# Fitting a helical minibinder to an mRNA interferase

This site on an mRNA interferase posed a problem of mixed chemistry. Aliphatic and aromatic side chains lay among hydroxyls, exposed backbone and charges of both signs. A binder had to cover the nonpolar surface while giving the polar groups either partners or access to water.

Target sequence: MAAKYAPERGDIVWLTFDPQAGHEQAGRRPALVLSPKAYNAKTSLALICPITSQTKGYPFEVALPNGHVNGVILADQVRNLDWTARRAEKISSVSDEVLSEVLAKLSALM

The starting minibinder had 72 residues and met the target with two helices.

Starting sequence: DKDKDKEKEKDEKEYEEWKKEFGKLYDNFERRLRRRRRRRGSEEEEALFRKGLRIYRAIRSALDTFRAALAQ

A model of the two together, with the target as the first chain:
């Protein structure tokens, strides 16, 4: 069985994002995958929420418990982007509880 | 051949589960659209509504793209 990685719903992945203004380099940033593996694999796209270490107490922040990634999920910043072009690399996965909290915050916006 | 049929069934099940999950989200949003047509909010409420609309559109587009990919 040859395993070709595609992001799975609940994965935390590294993604390459555009550089900030000025002379900043493109950075690897973590993100939570919301879309199921079949979507991600068939389309090369993924719905994601970015993760940031710069916690501001914003109402749509969802705390990450322990793990390889520290910070908060920005539940209100959903994006549909090309994970293959951004060289996605799996870091870890969140619990169903964390994922449910993100969806609850999305429901509050919608 | 049987492996391909099982994979397709799994993918379609994943689509249906995801559609059900996100269907709750956009049913809620459609209710908010109806209420909004009756009341206009502050500048802050307008900004939140526009953010929700962008998320709704992103989710809707993803569901449509997923269905199209499965139909091939």
């Amino acid at each position: 069985m040859a395993a070709k990685y595609a992001p799975e719903r609940g994965d935390i992945v590294w993604l390459t994002f555009d550089p900030q203004a000025g002379h900043e380099q493109a950075g690897r940033r973590p993100a939570l995958v919301l879309s199921p593996k079949a979507y991600n694999a068939k389309t090369s796209l993924a719905l994601i929420c970015p993760i940031t270490s710069q916690t501001k107490g914003y109402p749509f922040e969802v705390a990450l418990p322990n793990g390889h990634v520290n910070g908060v999920i920005l539940a209100d910043q959903v994006r549909n982007l090309d994970w293959t072009a951004r060289r996605a690399e799996k870091i870890s996965s969140v619990s169903d509880e964390v994922l449910s909290e993100v969806l609850a915050k999305l429901s509050a916006l919608m | 051949d049987k492996d391909k049929d099982k994979e397709k069934e799994k993918d379609e099940k994943e689509y249906e589960e995801w559609k059900k999950e996100f269907g709750k989200l956009y049913d809620n949003f459609e209710r908010r659209l109806r209420r909004r047509r009756r009341r206009r909010g502050s500048e802050e409420e307008e900004a939140l509504f526009r953010k929700g609309l962008r998320i709704y559109r992103a989710i809707r587009s993803a569901l449509d793209t997923f269905r199209a990919a499965l139909a091939q």

All structures, and every shift in binding, came from computation and were not checked by experiment. Each round was built on and compared with the reference, the best design up to that point. Residues of the target are labelled as such, and all others belong to the binder.

## Round 1: T65L

T65L left predicted binding about the same and was not kept. On helix 2, T65 had rested against target Y39 and T43. Leucine only grazed these and target L45 and N80, so its extra nonpolar surface apparently found little to bury.

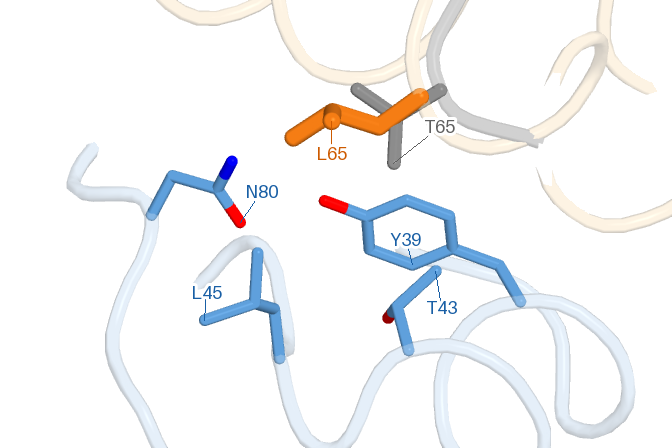
T65L beside target Y39, T43, L45 and N80, with the old side chain gray, the new one orange and target residues blue. Throughout, dashed lines are the polar contacts of just the one model drawn; the text follows the consensus of the predictions, so the two can differ.

## Round 2: D11F, I55K and A62T

Together, D11F, I55K and A62T brought a large predicted loss and were discarded. D11 had formed a salt bridge with target K42, I55 had lain against target D76, V78 and L106, and A62 against target Y39 and L47. The variant could not be placed reliably. A broken ion pair, a buried lysine or crowding at 62 could each have contributed.

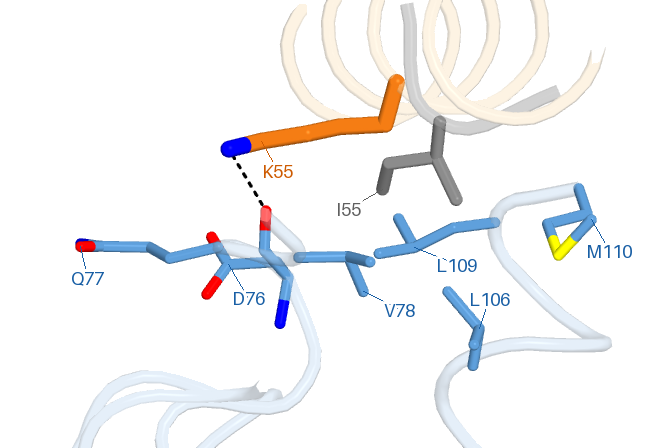
I55K among target D76, V78, L106 and M110.

## Round 3: L25F

Predicted binding hardly moved with L25F, and the starting design remained the reference. On helix 1, phenylalanine met target S107 and M110 just as leucine had, suggesting that added hydrophobic bulk offered little here.

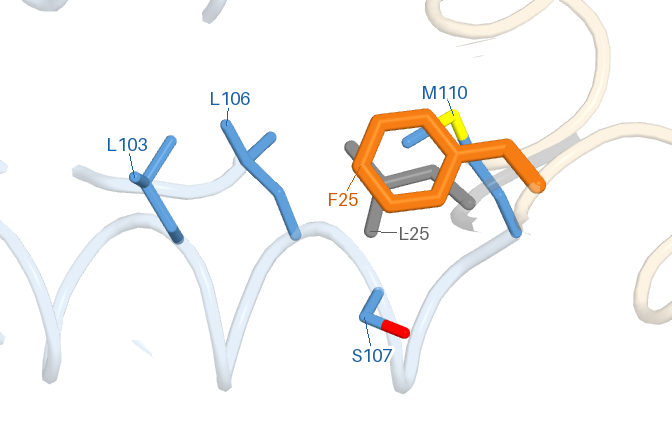
L25F near target L103, L106, S107 and M110.

## Round 4: L25H

L25H was predicted to strengthen binding and gave the new reference. Histidine preserved the packing against target S107 and M110 and added a hydrogen bond to that serine. A ring with polar nitrogens plausibly suited a hydroxyl bordering nonpolar surface. Other contacts shifted too: I55 reached target L109 and M110, while F29 eased away from the methionine.

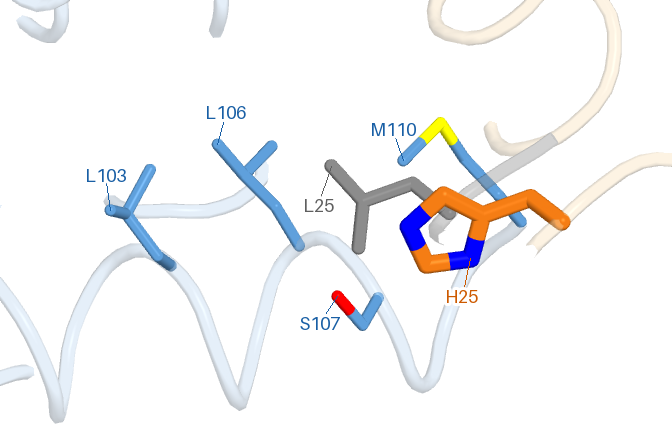
L25H with target S107 and M110.

## Round 5: I55V

I55V produced a predicted loss, so isoleucine stayed. From helix 2 it had spanned target D76, V78, L106, L109 and M110. Valine, one carbon smaller, no longer reached target D76 or L109 and probably left this largely hydrophobic patch underfilled.

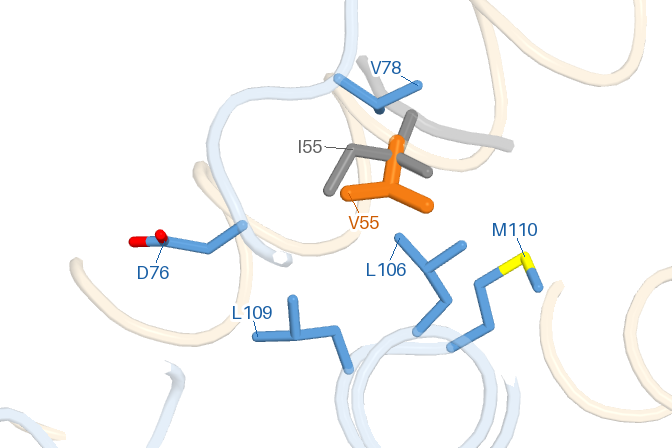
I55V amid target D76, V78, L106, L109 and M110.

## Round 6: K19A, A58D and T65K

The combination of K19A, A58D and T65K was predicted to be roughly neutral and was set aside. Position 19 had no lasting contact in either form. Position 58 traded a glancing touch on target L47 for one on target V78, and K65 merely brushed target Y39 and T43, where threonine had packed. Such loose contact may explain why the new charges were tolerated.

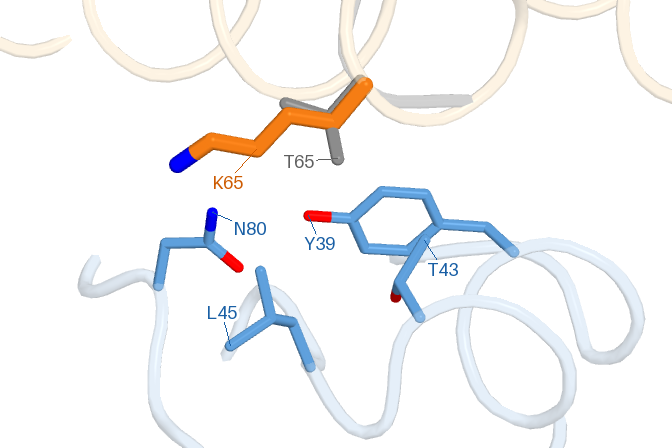
T65K beside target Y39, T43, L45 and N80.

## Round 7: K51R

K51R was predicted to weaken binding, and lysine was retained. Both side chains lay against target D76 from helix 2 and formed a salt bridge with it. Elsewhere, target M110 lost Y56 and gained F29 as a packing partner. These contacts did not clearly explain the loss, but conserving charge was evidently not enough.

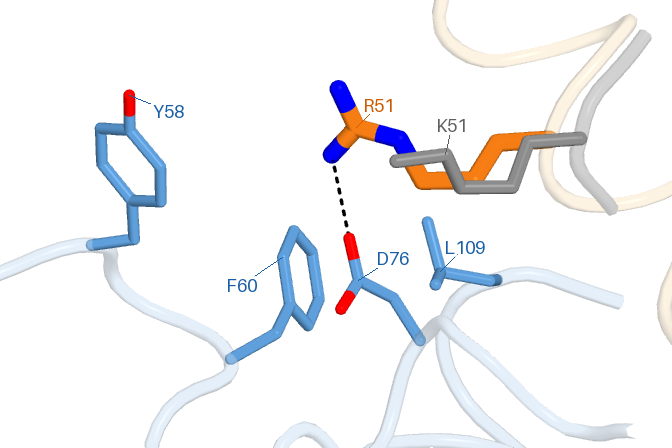
K51R near target Y58, F60, D76 and L109.

## Round 8: N28K

N28K made no appreciable difference to predicted binding and was dropped. On helix 1, asparagine had hydrogen-bonded to the backbone of target M110, whereas lysine bonded to the backbone and side chain of target S107. The exchange appeared to be an even one.

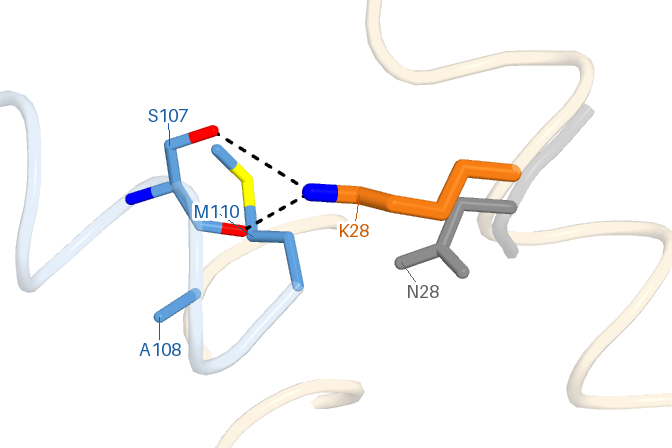
N28K with target S107, A108 and M110.

## Round 9: H25T, K51F and A58I

A predicted loss followed H25T, K51F and A58I, leaving the reference in place. T25 kept the hydrogen bond to target S107, and I58, like alanine, only skimmed the surface. F51 packed against target D76 and L109 but could not form lysine's salt bridge. Leaving that carboxylate unpaired was a plausible cause, though it was not tested separately.

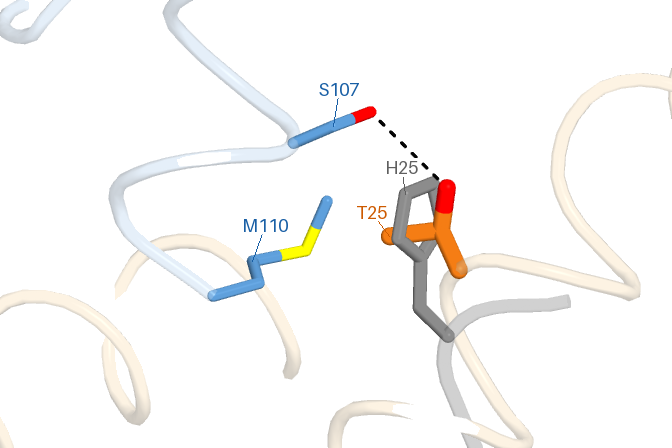
H25T beside target S107 and M110.

## Round 10: S61E

With S61E, predicted binding was essentially unchanged, and serine stayed. Neither residue at this helix 2 position held a contact with the target, so the added charge probably remained in water.

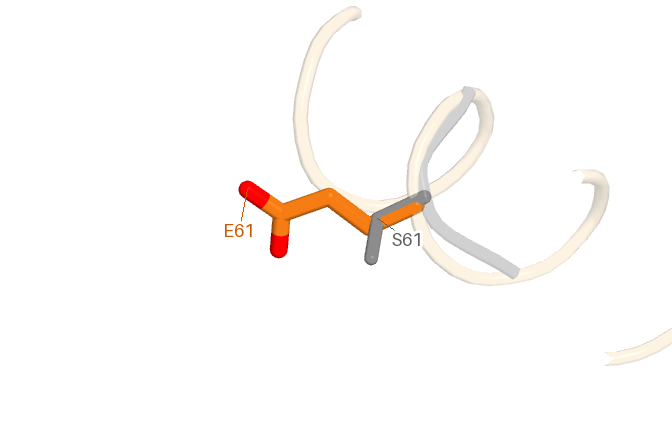
S61E, with no target residue near enough to be drawn.

## Round 11: W18D, Y56M and T65L

W18D, Y56M and T65L were predicted to weaken binding greatly and were rejected. No dependable bound arrangement emerged. In the reference, W18 on helix 1 had covered target S35, P36, Y39 and L47, and Y56 had touched target M110. Since T65L alone had been neutral, suspicion fell on the others, particularly the placing of a small anion against a mostly nonpolar patch.

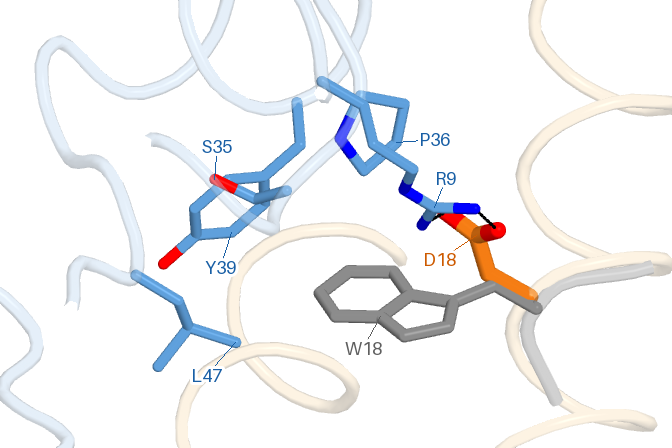
W18D among target R9, S35, P36, Y39 and L47.

## Round 12: R32Q, K51R and F66V

The predicted loss from R32Q, K51R and F66V was large, and none was kept. The variant's position on the target was too uncertain to assign contacts. R32 had hydrogen-bonded to the backbone of target A108, L109 and M110, a network that the shorter, neutral glutamine would struggle to reproduce. However, F66 had covered target A38 and Y39, and K51R was unfavorable alone, so the cost may have been shared.

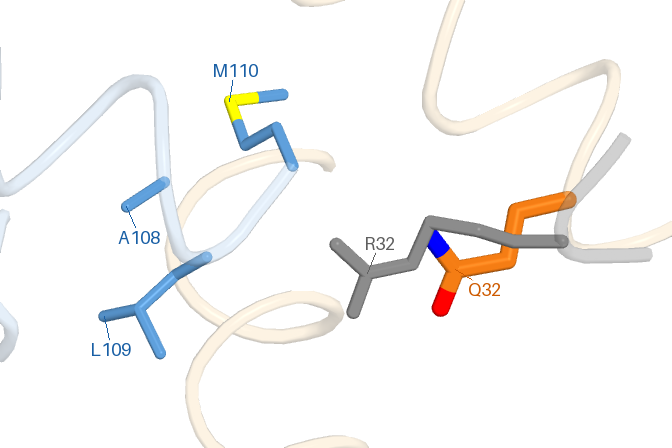
R32Q near target A108, L109 and M110.

## Round 13: I59A

I59A weakened predicted binding and was not adopted. Isoleucine had extended from helix 2 to target M110, while alanine made only faint contact with target L47. The truncation probably removed useful hydrophobic cover from the methionine.

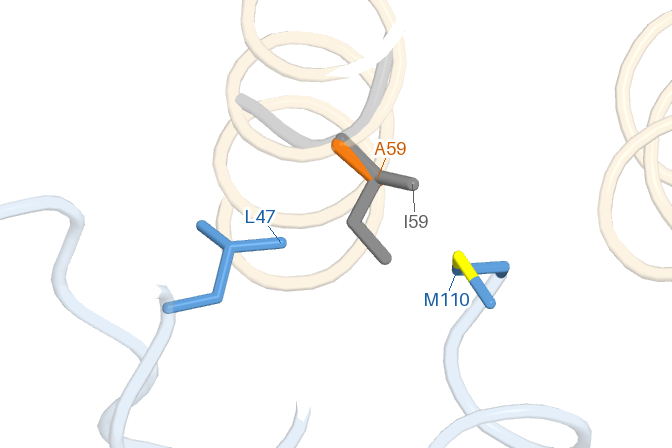
I59A with target L47 and M110.

## Round 14: H25L, F29M and S42G

Combining H25L, F29M and S42G gave a predicted loss, so the reference stood. L25 packed against target L106, S107 and M110 but lacked the hydrogen bond to the serine. M29 met target M110 more fully than phenylalanine had, and loop position 42 stayed out of contact. The result agreed with the preference for histidine in round 4, although the other substitutions may also have mattered.

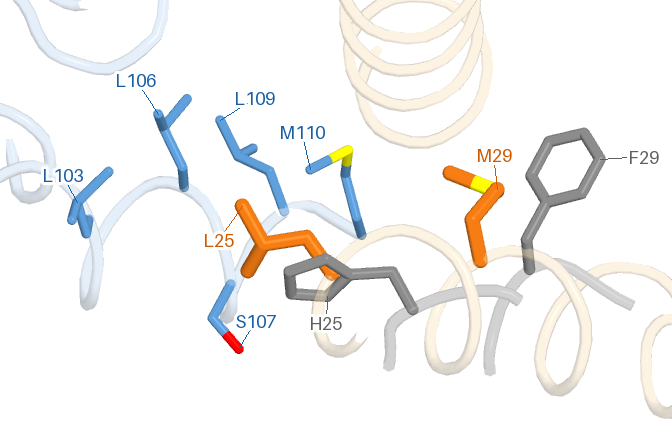
H25L and F29M beside target L106, S107, L109 and M110.

## Round 15: E14Q, F29H and A58D

Combining E14Q, F29H and A58D gave a predicted gain, and all three joined H25 in the reference. On helix 1, E14 had packed against target P36. Q14 kept that contact, also met target A38 and hydrogen-bonded to its backbone. Removing a negative charge near target E8 may have helped as well.

H29, like phenylalanine, only grazed target M110, and D58 lost alanine's faint contact with target L47. Glutamine thus offered the most visible explanation, but the gain could be assigned only to the set.

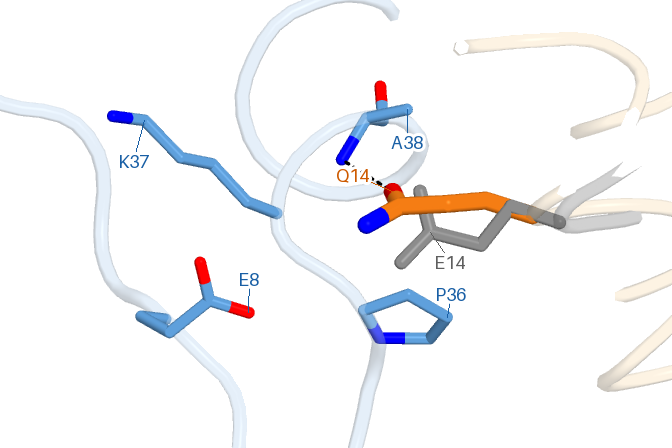
E14Q near target E8, P36, K37 and A38.

## Round 16: W18F, K51Q and T65K

Predicted binding fell sharply with W18F, K51Q and T65K, which were discarded. F18 retained target P36 and L47 but lost target S35 and Y39. Q51 replaced the salt bridge to target D76 with a hydrogen bond to its backbone, and K65 again sat loosely by target Y39 and T43. Reduced aromatic cover and the missing ion pair were both plausible costs.

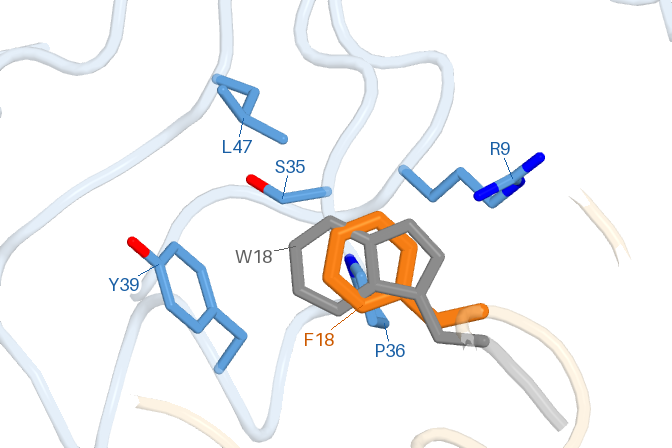
W18F among target R9, S35, P36, Y39 and L47.

## Round 17: W18F, N28K and S61E

W18F, N28K and S61E were predicted to weaken binding and were not carried forward. The smaller ring again gave up target S35 and Y39. Neither K28 nor E61 engaged the target, and each had been neutral on the earlier reference, which pointed toward position 18. Elsewhere, F22 gained contact with target L103 and L106.

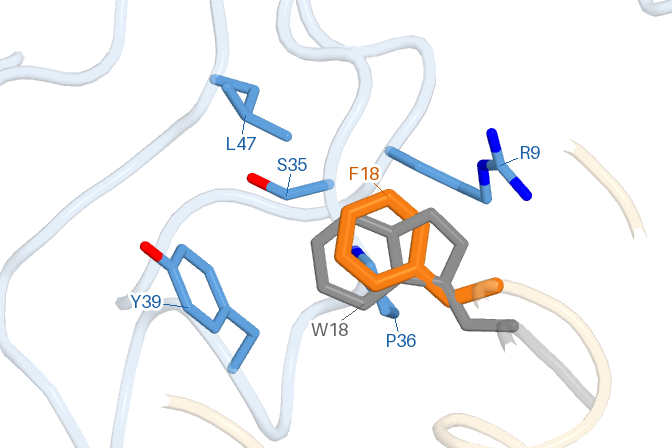
W18F beside target S35, P36, Y39 and L47.

## Round 18: L70F

L70F led to a predicted loss, so leucine remained. Near the end of helix 2, it had leaned on target K42, whereas phenylalanine found no stable contact. Packing of D11 against target A38 and of T65 against target Y39 also lapsed, suggesting that the rigid ring fitted this edge poorly.

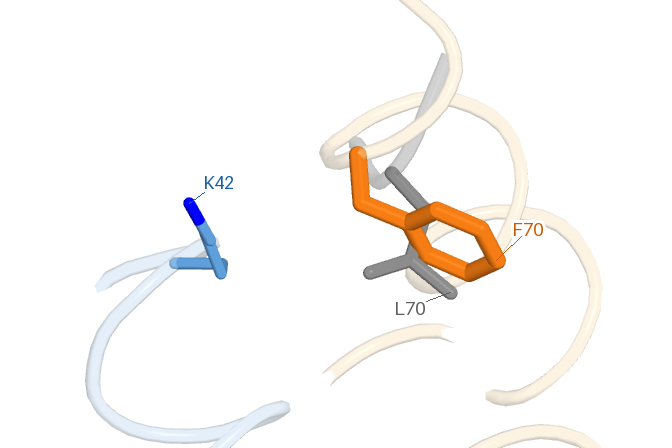
L70F next to target K42.

## Round 19: W18F

On its own, W18F caused a large predicted loss, and tryptophan was retained. Phenylalanine still touched target P36 and L47 but not target S35 or Y39, and new contacts from A62, F66 and A69 did not compensate. The breadth of the indole ring therefore seemed to matter. The contacts did not establish why the loss had been milder in round 17.

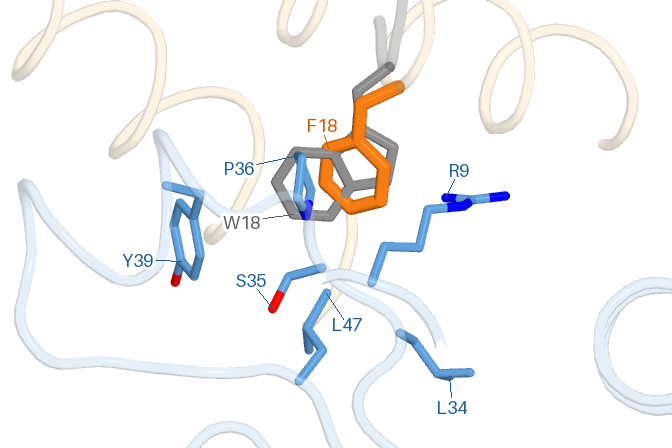
W18F with target L34, S35, P36, Y39 and L47.

## The resulting design

The best design was the reference from round 15, carrying E14Q, L25H, F29H and A58D. It was predicted to bind far more strongly than the starting design, and its interface was modelled with confidence.

Final sequence: DKDKDKEKEKDEKQYEEWKKEFGKHYDNHERRLRRRRRRRGSEEEEALFRKGLRIYRDIRSALDTFRAALAQ

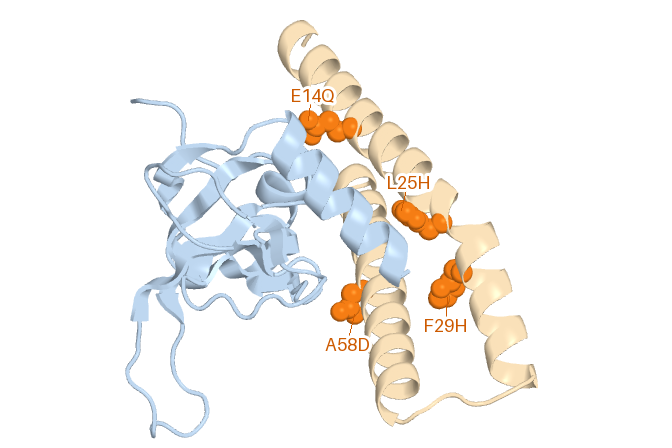
The whole final complex, with the target pale blue, the binder pale orange and side chains that differ from the start as orange spheres.

## What this target wants from a binder

The predictions favored well-fitted hydrophobic side chains: tryptophan at 18 across target S35, P36, Y39 and L47, isoleucine at 55 against target V78, L106 and M110, isoleucine at 59 on that same methionine, and leucine at 70 beside target K42.

Around these, they favored specific polar partners, namely histidine at 25 for target S107 and lysine at 51 for target D76. Glutamine at 14 and arginine at 32 bonded to the target backbone, and aspartate at 11 paired with target K42, though support for these came only from combined substitutions.

Positions 28, 58, 61 and 65 appeared more tolerant. The predictions argued against shrinking W18, I55 or I59, putting phenylalanine at 70, or replacing K51, even with another cation.